Engineer: The target is an RNA helicase from Bacillales, possibly just one domain, and its site spans several strands and neighbouring loops. The binder is a nanobody.

Target sequence: MKKLTYFVHDGKDNYEPLYEYTIPNVGIDEFYARQLCTYFIIKGNQYELISNEMVGDEEILVLENRGRNNNVLDEKSYRGMGIHVEFRRFKVSENYKLLTAVPCRTHLDVIRYLLKDIIDLPGFGQMAVTSTEVDEDRGVYVLYLKAIGENDME

Starting nanobody: QVQLQESGGGLVQPGGSLRLSCAASGRTLRRYDMSWFRQAPGKEREFVAVALGLGLGTFYADSVQGRFTVSRDDAKNTVYLQMNSLKPEDTAVYYCAIYRYGRPGITDEYWGQGTQVTVSS

Predicted structure:
Amino acid sequence: MKKLTYFVHDGKDNYEPLYEYTIPNVGIDEFYARQLCTYFIIKGNQYELISNEMVGDEEILVLENRGRNNNVLDEKSYRGMGIHVEFRRFKVSENYKLLTAVPCRTHLDVIRYLLKDIIDLPGFGQMAVTSTEVDEDRGVYVLYLKAIGENDME
Amino acid sequence: QVQLQESGGGLVQPGGSLRLSCAASGRTLRRYDMSWFRQAPGKEREFVAVALGLGLGTFYADSVQGRFTVSRDDAKNTVYLQMNSLKPEDTAVYYCAIYRYGRPGITDEYWGQGTQVTVSS
Repeated sequence: MKKLTYFVHDGKDNYEPLYEYTIPNVGIDEFYARQLCTYFIIKGNQYELISNEMVGDEEILVLENRGRNNNVLDEKSYRGMGIHVEFRRFKVSENYKLLTAVPCRTHLDVIRYLLKDIIDLPGFGQMAVTSTEVDEDRGVYVLYLKAIGENDME
Repeated sequence: QVQLQESGGGLVQPGGSLRLSCAASGRTLRRYDMSWFRQAPGKEREFVAVALGLGLGTFYADSVQGRFTVSRDDAKNTVYLQMNSLKPEDTAVYYCAIYRYGRPGITDEYWGQGTQVTVSS
């Protein structure tokens, strides 16, 4: 039996378990799709991946609590609606607007998106992936994208 | 967390060259933009150059265009600033910075402690 456990690091040497997934309770593609995410939304909190670890036969995501997830006005719940991926613009002045959302037949399709550095998004052209997320509260994966060659530091 | 350490500053004659390095520790930074800023005494910190993540380009302040070259080595998590044709006006503390693209409500900046560059005859 394979197990994936989320541990939350409290800034000291303490780790608290948060979530656990097991095969066969989840499919193997779903088990690994979560491991390609940098951010996790769980029960109203946002978490950032610090490390992805294998200890013996167990797989562990060490997360840092980054505080409350403030709702985005245009967010939709996909719970009970199958597998979806949202593509959102990473731009504060646009309030991280939704560019498009796609249904996926399997988590392998999600993995294919999560692995990419560059995505050619119909209607928007090539975009660079800045970060990836699983939102457990909304039941969805999110890719944040910026325009190719955009300099946000100037 | 990410820690940044600059090196390569010093005293140089006008027209000379220096190469600054900034090594980052912690996590892989391939997707993050790595930047140089500088601050002269009595002035606000100003942008100098950026090497965008994923090899997506470089940008420079007008005051250094054509004289400075920014580059990065993602395998070493290191950004470089090659400074040529140095002028007294380039005298400043030079800071390395990264801007991490996060998610809504999370945007992190990481800054080094700086390295002094002095251009004088």

How do they meet?

Analyst: All structures and outcomes here are predictions, with no measured affinities behind them. Numbering is sequential along each chain, not an antibody scheme. The binder's CDR3 lies across the strands, with Y101 against target F90 and R103 paired with target E133. CDR1 forms salt bridges to target E48, D117 and K146, while CDR2 covers target I118 and I148.

Engineer: The first trial changes CDR3: Y to H at position 101 and G to N at position 105. What happens?

Analyst: It ranks far worse, so the start remains the parent sequence. Binder Y101 rests against target F90 and T130 and hydrogen-bonds to K146 and D152, while binder G105 only grazes the surface. The variant cannot be placed reliably. Histidine may fill the aromatic site poorly, or asparagine may strain the loop.

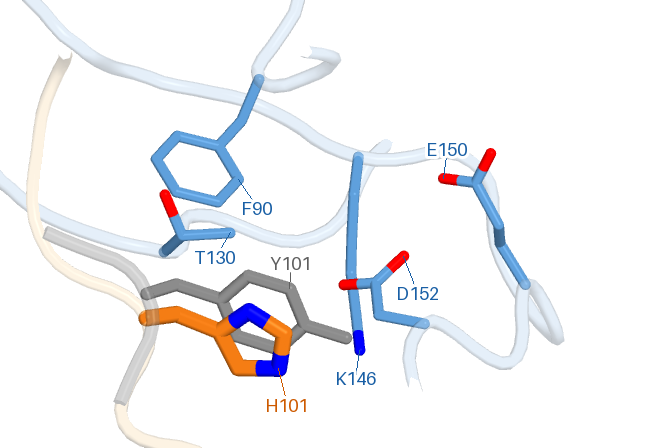
Y to H at position 101 near target F90, T130 and K146, with the old side chain gray, the new one orange and target residues blue. Here and below, any dashes link polar atoms that lie close in one sampled model; the text follows the consensus of the predictions, so the two can differ.

Engineer: What about R to N at position 30 in CDR1, with E to R at position 109 in CDR3?

Analyst: The predicted effect is positive, and this becomes the parent sequence. Position 30 trades a salt bridge with target D117 for hydrogen bonds to target Y39 and E48, while binder R27 loses its bridge to E48. Binder R109 brushes target D152 and M153, where glutamate has no steady contact. A positive charge may suit that acidic stretch, but either mutation could be responsible.

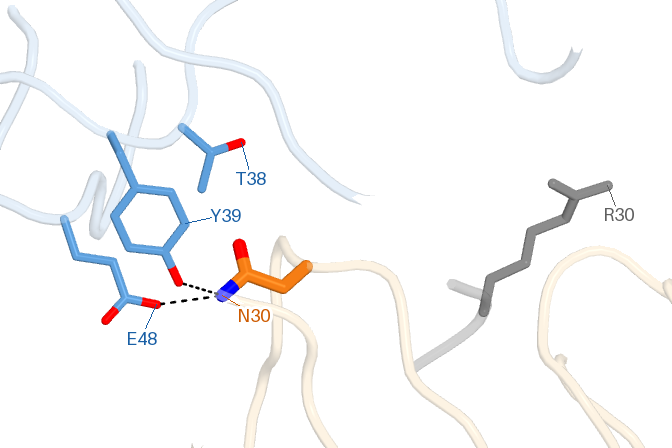
R to N at position 30 near target T38, Y39 and E48, with the old binder overlaid on the new pose.

Engineer: And L to F at position 29 in CDR1, with R to E at position 109?

Analyst: That scores below the parent sequence. Binder L29 lies against target L49 and I50, whereas F29 finds no lasting partner, and E109 gives up arginine's light contact. The ring may fit poorly, or the acid may be unwelcome near target D152.

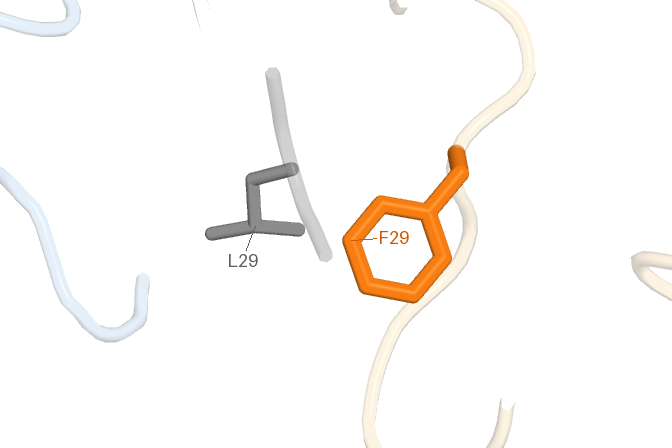
L to F at position 29, with the old binder overlaid on the new pose.

Engineer: Next is G to A at position 53 in CDR2, with Y to V at position 99 in CDR3.

Analyst: The pair is predicted to stabilize the complex, and both mutations join the parent sequence. Position 53 has no steady contact either way. Binder Y99 sits against target F90 and M153, while V99 merely skims D152. The pose shifts, bringing binder D33 and V50 against target D152. A smaller residue may let the nanobody settle differently, though the contacts alone don't explain the gain.

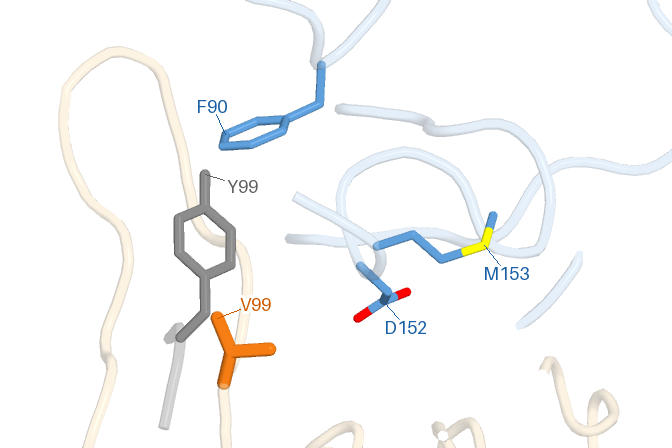
Y to V at position 99 beside target F90, D152 and M153.

Engineer: How about V to I at position 99 and P to G at position 104, both in CDR3?

Analyst: The predicted effect is strongly negative. Binder V99 hardly meets the target, but P104 nestles against target N71, Y96 and Y144, with a backbone hydrogen bond to N71. No dependable pose emerges for the variant. Glycine removes both the ring's surface and its rigidity, a plausible cause, although isoleucine may contribute.

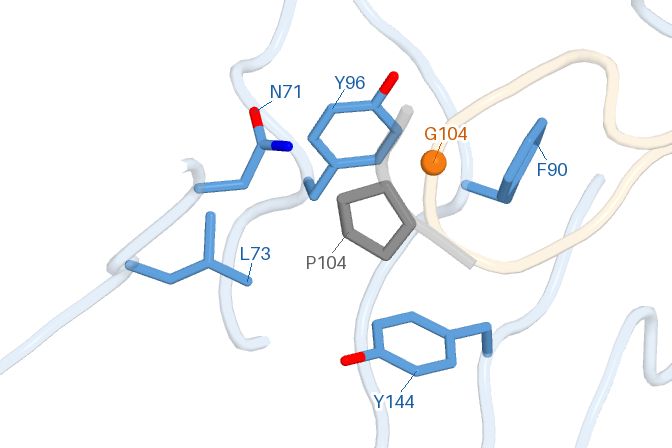
P to G at position 104, overlaid on the earlier pose near target N71, Y96 and Y144.

Engineer: What of N to R at position 30 with R to E at position 109?

Analyst: Restoring those starting residues scores far below the parent sequence. In the parent's shifted pose, neither N30 nor R109 holds a steady contact. R30 regains its salt bridge to target D117 and E109 stays free, while binder Y101 loses its packing against target K146. The cost may be indirect, and an added salt bridge evidently guarantees nothing.

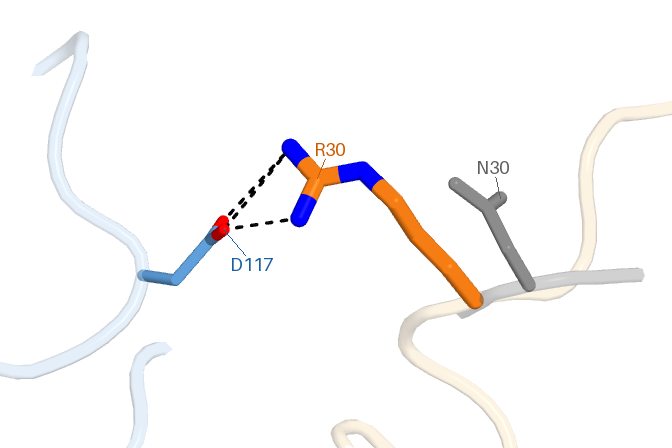
N to R at position 30 beside target D117.

Engineer: Then R to Y at position 103 and P to G at position 104, in CDR3?

Analyst: This is computed to be highly unfavorable, with no trustworthy pose. Binder R103 lies along target Y39, I41 and Y144, hydrogen-bonds to Q46 and N69, and pairs with E133. Tyrosine cannot supply that charge, though the simultaneous loss of proline prevents assigning blame.

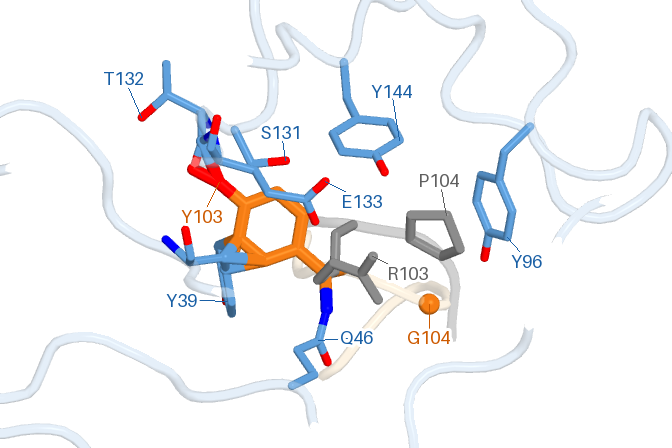
R to Y at position 103 and P to G at position 104 among target Y39, Y96, E133 and Y144.

Engineer: What follows from L to A at position 56 in CDR2 and I to D at position 106 in CDR3?

Analyst: They rank far worse, and the binder's placement becomes uncertain. Binder L56 covers target I118 and I148, and binder I106 leans on target Y39, Q46 and R66. Aspartate might seem a partner for R66, but partly burying a charge probably costs more than it returns. Alanine also removes nonpolar surface.

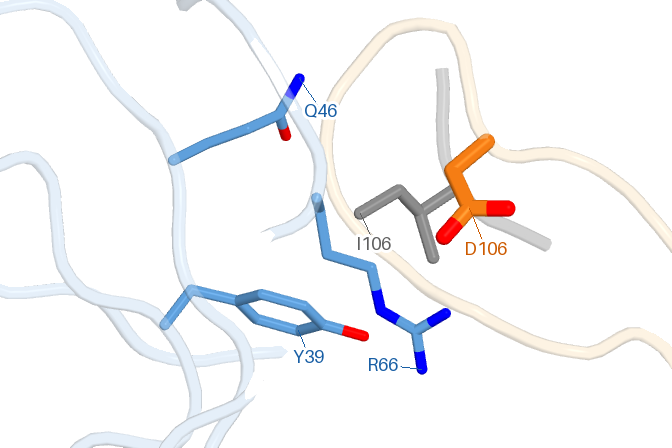
I to D at position 106 near target Y39, Q46 and R66.

Engineer: And R to H at position 31 in CDR1, with L to F at position 54 in CDR2?

Analyst: Together they are predicted to destabilize the complex greatly. Binder R31 forms a salt bridge with target D117, which the shorter, mostly neutral histidine loses. F54 touches D117 as leucine does, so the missing bridge is the likelier cause, despite a new one between binder R109 and target D152.

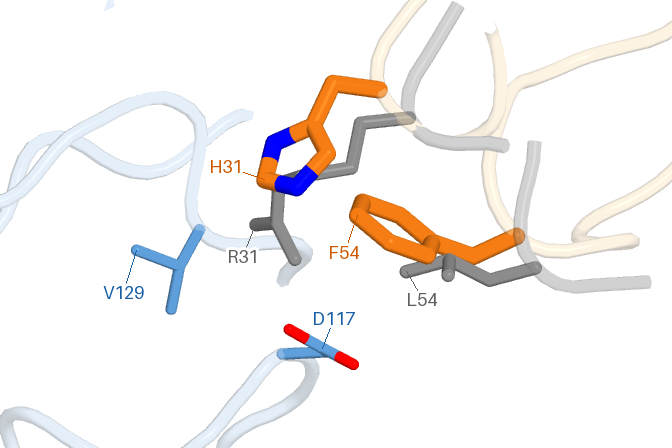
R to H at position 31 and L to F at position 54 near target D117 and V129.

Engineer: Take P to T at position 104 with I to W at position 106.

Analyst: That trial falls far below the parent sequence and yields no reliable pose. Threonine may loosen the turn that proline holds against target Y96 and Y144, and tryptophan may be too bulky for isoleucine's place beside target Q46 and R66.

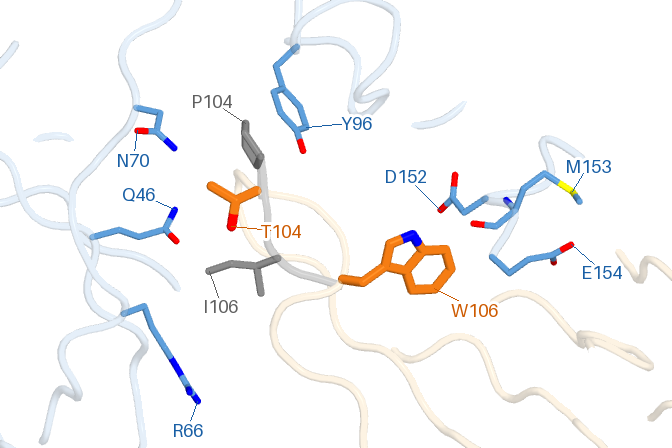
P to T at position 104 and I to W at position 106, with target Q46, R66 and Y96.

Engineer: What about R to S at position 31 and D to S at position 33, both in CDR1?

Analyst: The predicted effect is negative. The salt bridges from binder R31 to target D117 and from binder D33 to target K146 both disappear. S31 just grazes target V129, and S33 has no steady partner. Relieving the repulsion between D33 and target D152 apparently does not compensate.

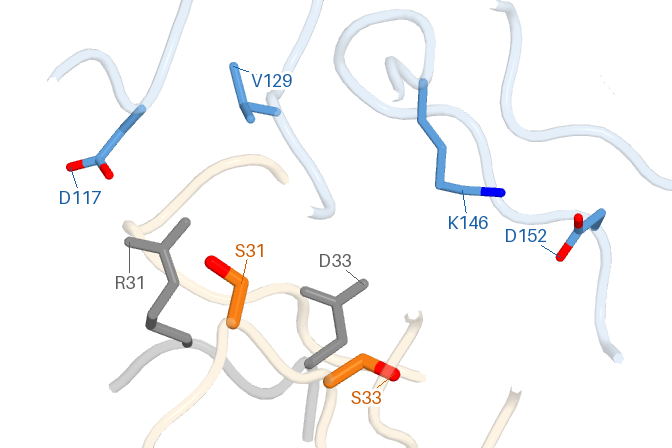
R to S at position 31 and D to S at position 33 near target D117, K146 and D152.

Engineer: How do P to E at position 104 and G to A at position 105 fare?

Analyst: They rank much worse, without a credible pose. In the parent sequence, P104 fits against target Y96 and Y144, and G105 lightly meets target N71 and Y96. Glutamate seems a poor match for that aromatic patch, and alanine may restrict a turn that needs glycine.

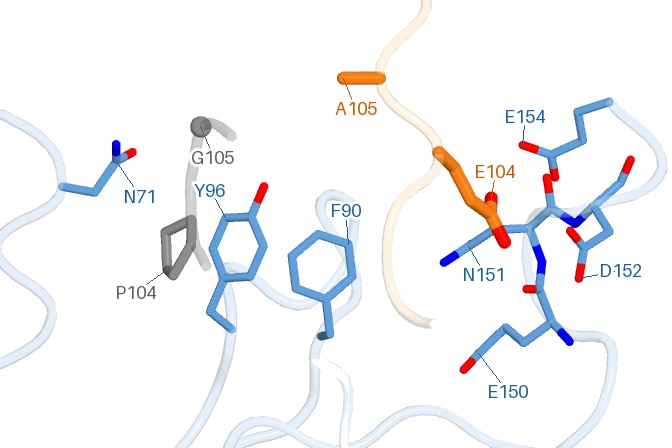
P to E at position 104 and G to A at position 105, overlaid on the earlier pose near target N71, F90 and Y96.

Engineer: And L to M at position 56 with V to A at position 99?

Analyst: This is computed to be very unfavorable. Binder M56 keeps target I148 but exchanges I118 for A128, and binder A99 loses valine's faint touch on target D152. Binder D33 and V50 also leave D152. These modest changes don't fully explain so large a drop.

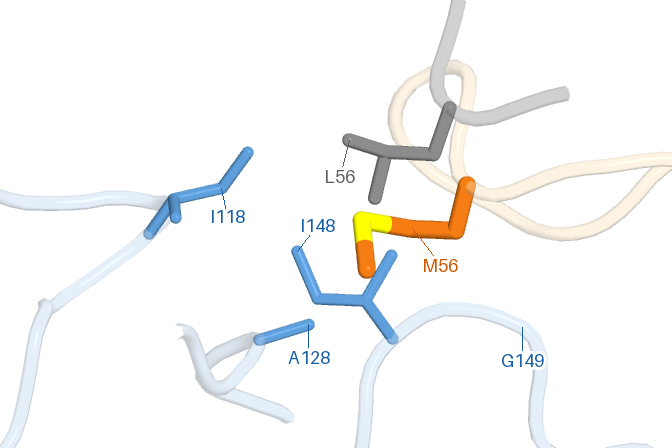
L to M at position 56 among target I118, A128 and I148.

Engineer: What happens with Y to H at position 101 and P to F at position 104?

Analyst: The variant scores far below the parent sequence and cannot be positioned with confidence. Binder Y101 spans target F90, T130 and K146, hydrogen-bonding to D152 and the backbone of N151. Histidine probably lacks that reach, while phenylalanine, though nonpolar, cannot constrain the backbone as proline does.

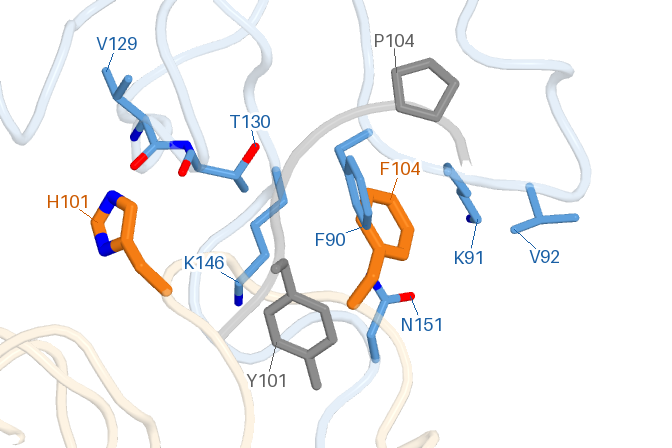
Y to H at position 101 and P to F at position 104, overlaid on the earlier pose near target F90, T130 and K146.

Engineer: Consider L to A at position 56 with V to I at position 99.

Analyst: It ranks worse. Binder A56 retains target I148 but loses I118, and binder I99 reaches target M153 instead of brushing D152. Reduced nonpolar cover may explain the decline. Because a pose survives both mutations, their earlier partners, G104 and D106, look more responsible for those larger losses.

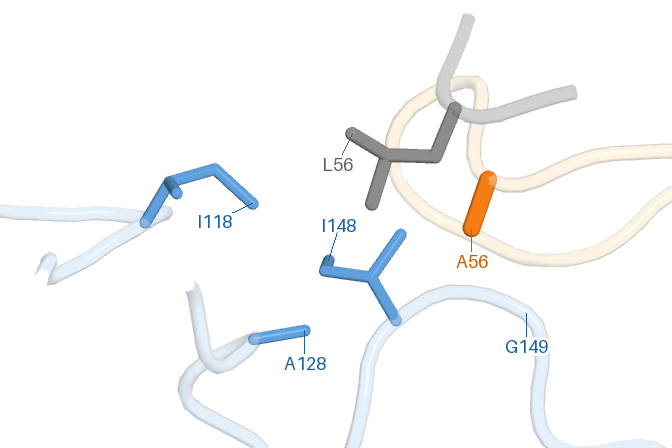
L to A at position 56 near target I118, A128 and I148.

Engineer: And D to Y at position 33 in CDR1, with G to L at position 102 in CDR3?

Analyst: They are predicted to destabilize the complex substantially. Binder Y33 still touches target K146, but without the salt bridge. L102 preserves glycine's backbone hydrogen bonds to target T130 and S131 and adds contact with target Y39. However, binder Y101 loses its hydrogen bond to target D152, and binder R103 leaves target I41. Both the lost charge and crowding in the loop could matter.

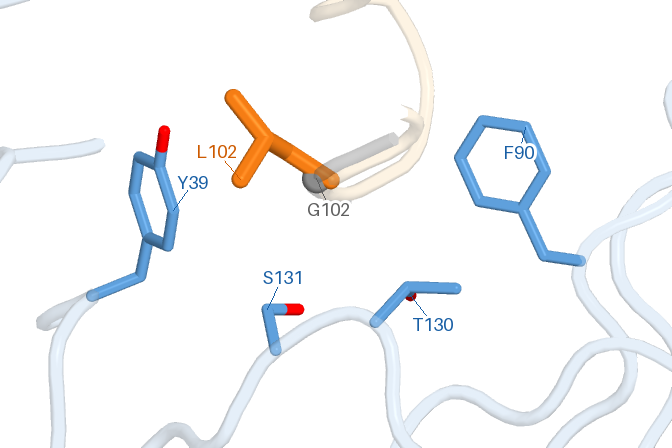
G to L at position 102 beside target Y39, T130 and S131.

Engineer: Which design ranks best overall?

Analyst: The one carrying R to N at position 30, G to A at position 53, Y to V at position 99 and E to R at position 109. It scores above the start, and its interface is predicted with moderate confidence.

Final sequence: QVQLQESGGGLVQPGGSLRLSCAASGRTLNRYDMSWFRQAPGKEREFVAVALALGLGTFYADSVQGRFTVSRDDAKNTVYLQMNSLKPEDTAVYYCAIVRYGRPGITDRYWGQGTQVTVSS

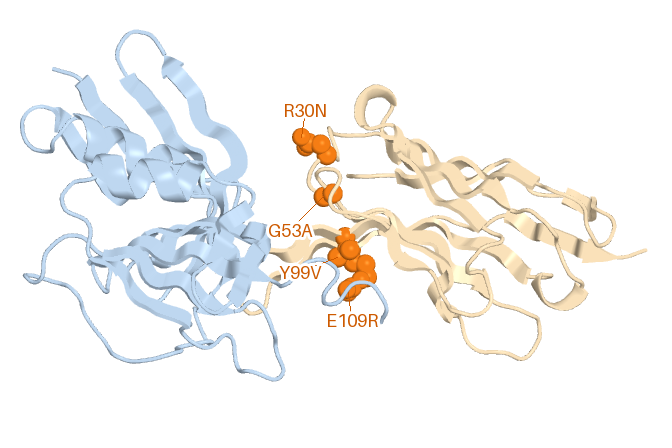
The whole final complex, with the target pale blue, the binder pale orange and side chains that differ from the start as orange spheres.

Engineer: What does this target want from a binder?

Analyst: The predictions favor an interface carried by CDR3: aromatic Y101 against target F90, small G102 along the strand, positive R103 reaching target E133, rigid P104 against target Y96 and Y144, and medium-sized, nonpolar I106 beside target Y39. Around that core, they favor binder R31 and D33 opposite target D117 and K146, and leucine at position 56 over target I118 and I148.

The gains come at peripheral positions, pairing N30 with R109 and A53 with V99. Since every mutation has a partner, individual preferences remain inferences. The predictions argue against replacing the proline, enlarging the CDR3 glycines, neutralizing position 31 or 33, and putting charge or bulk at position 106.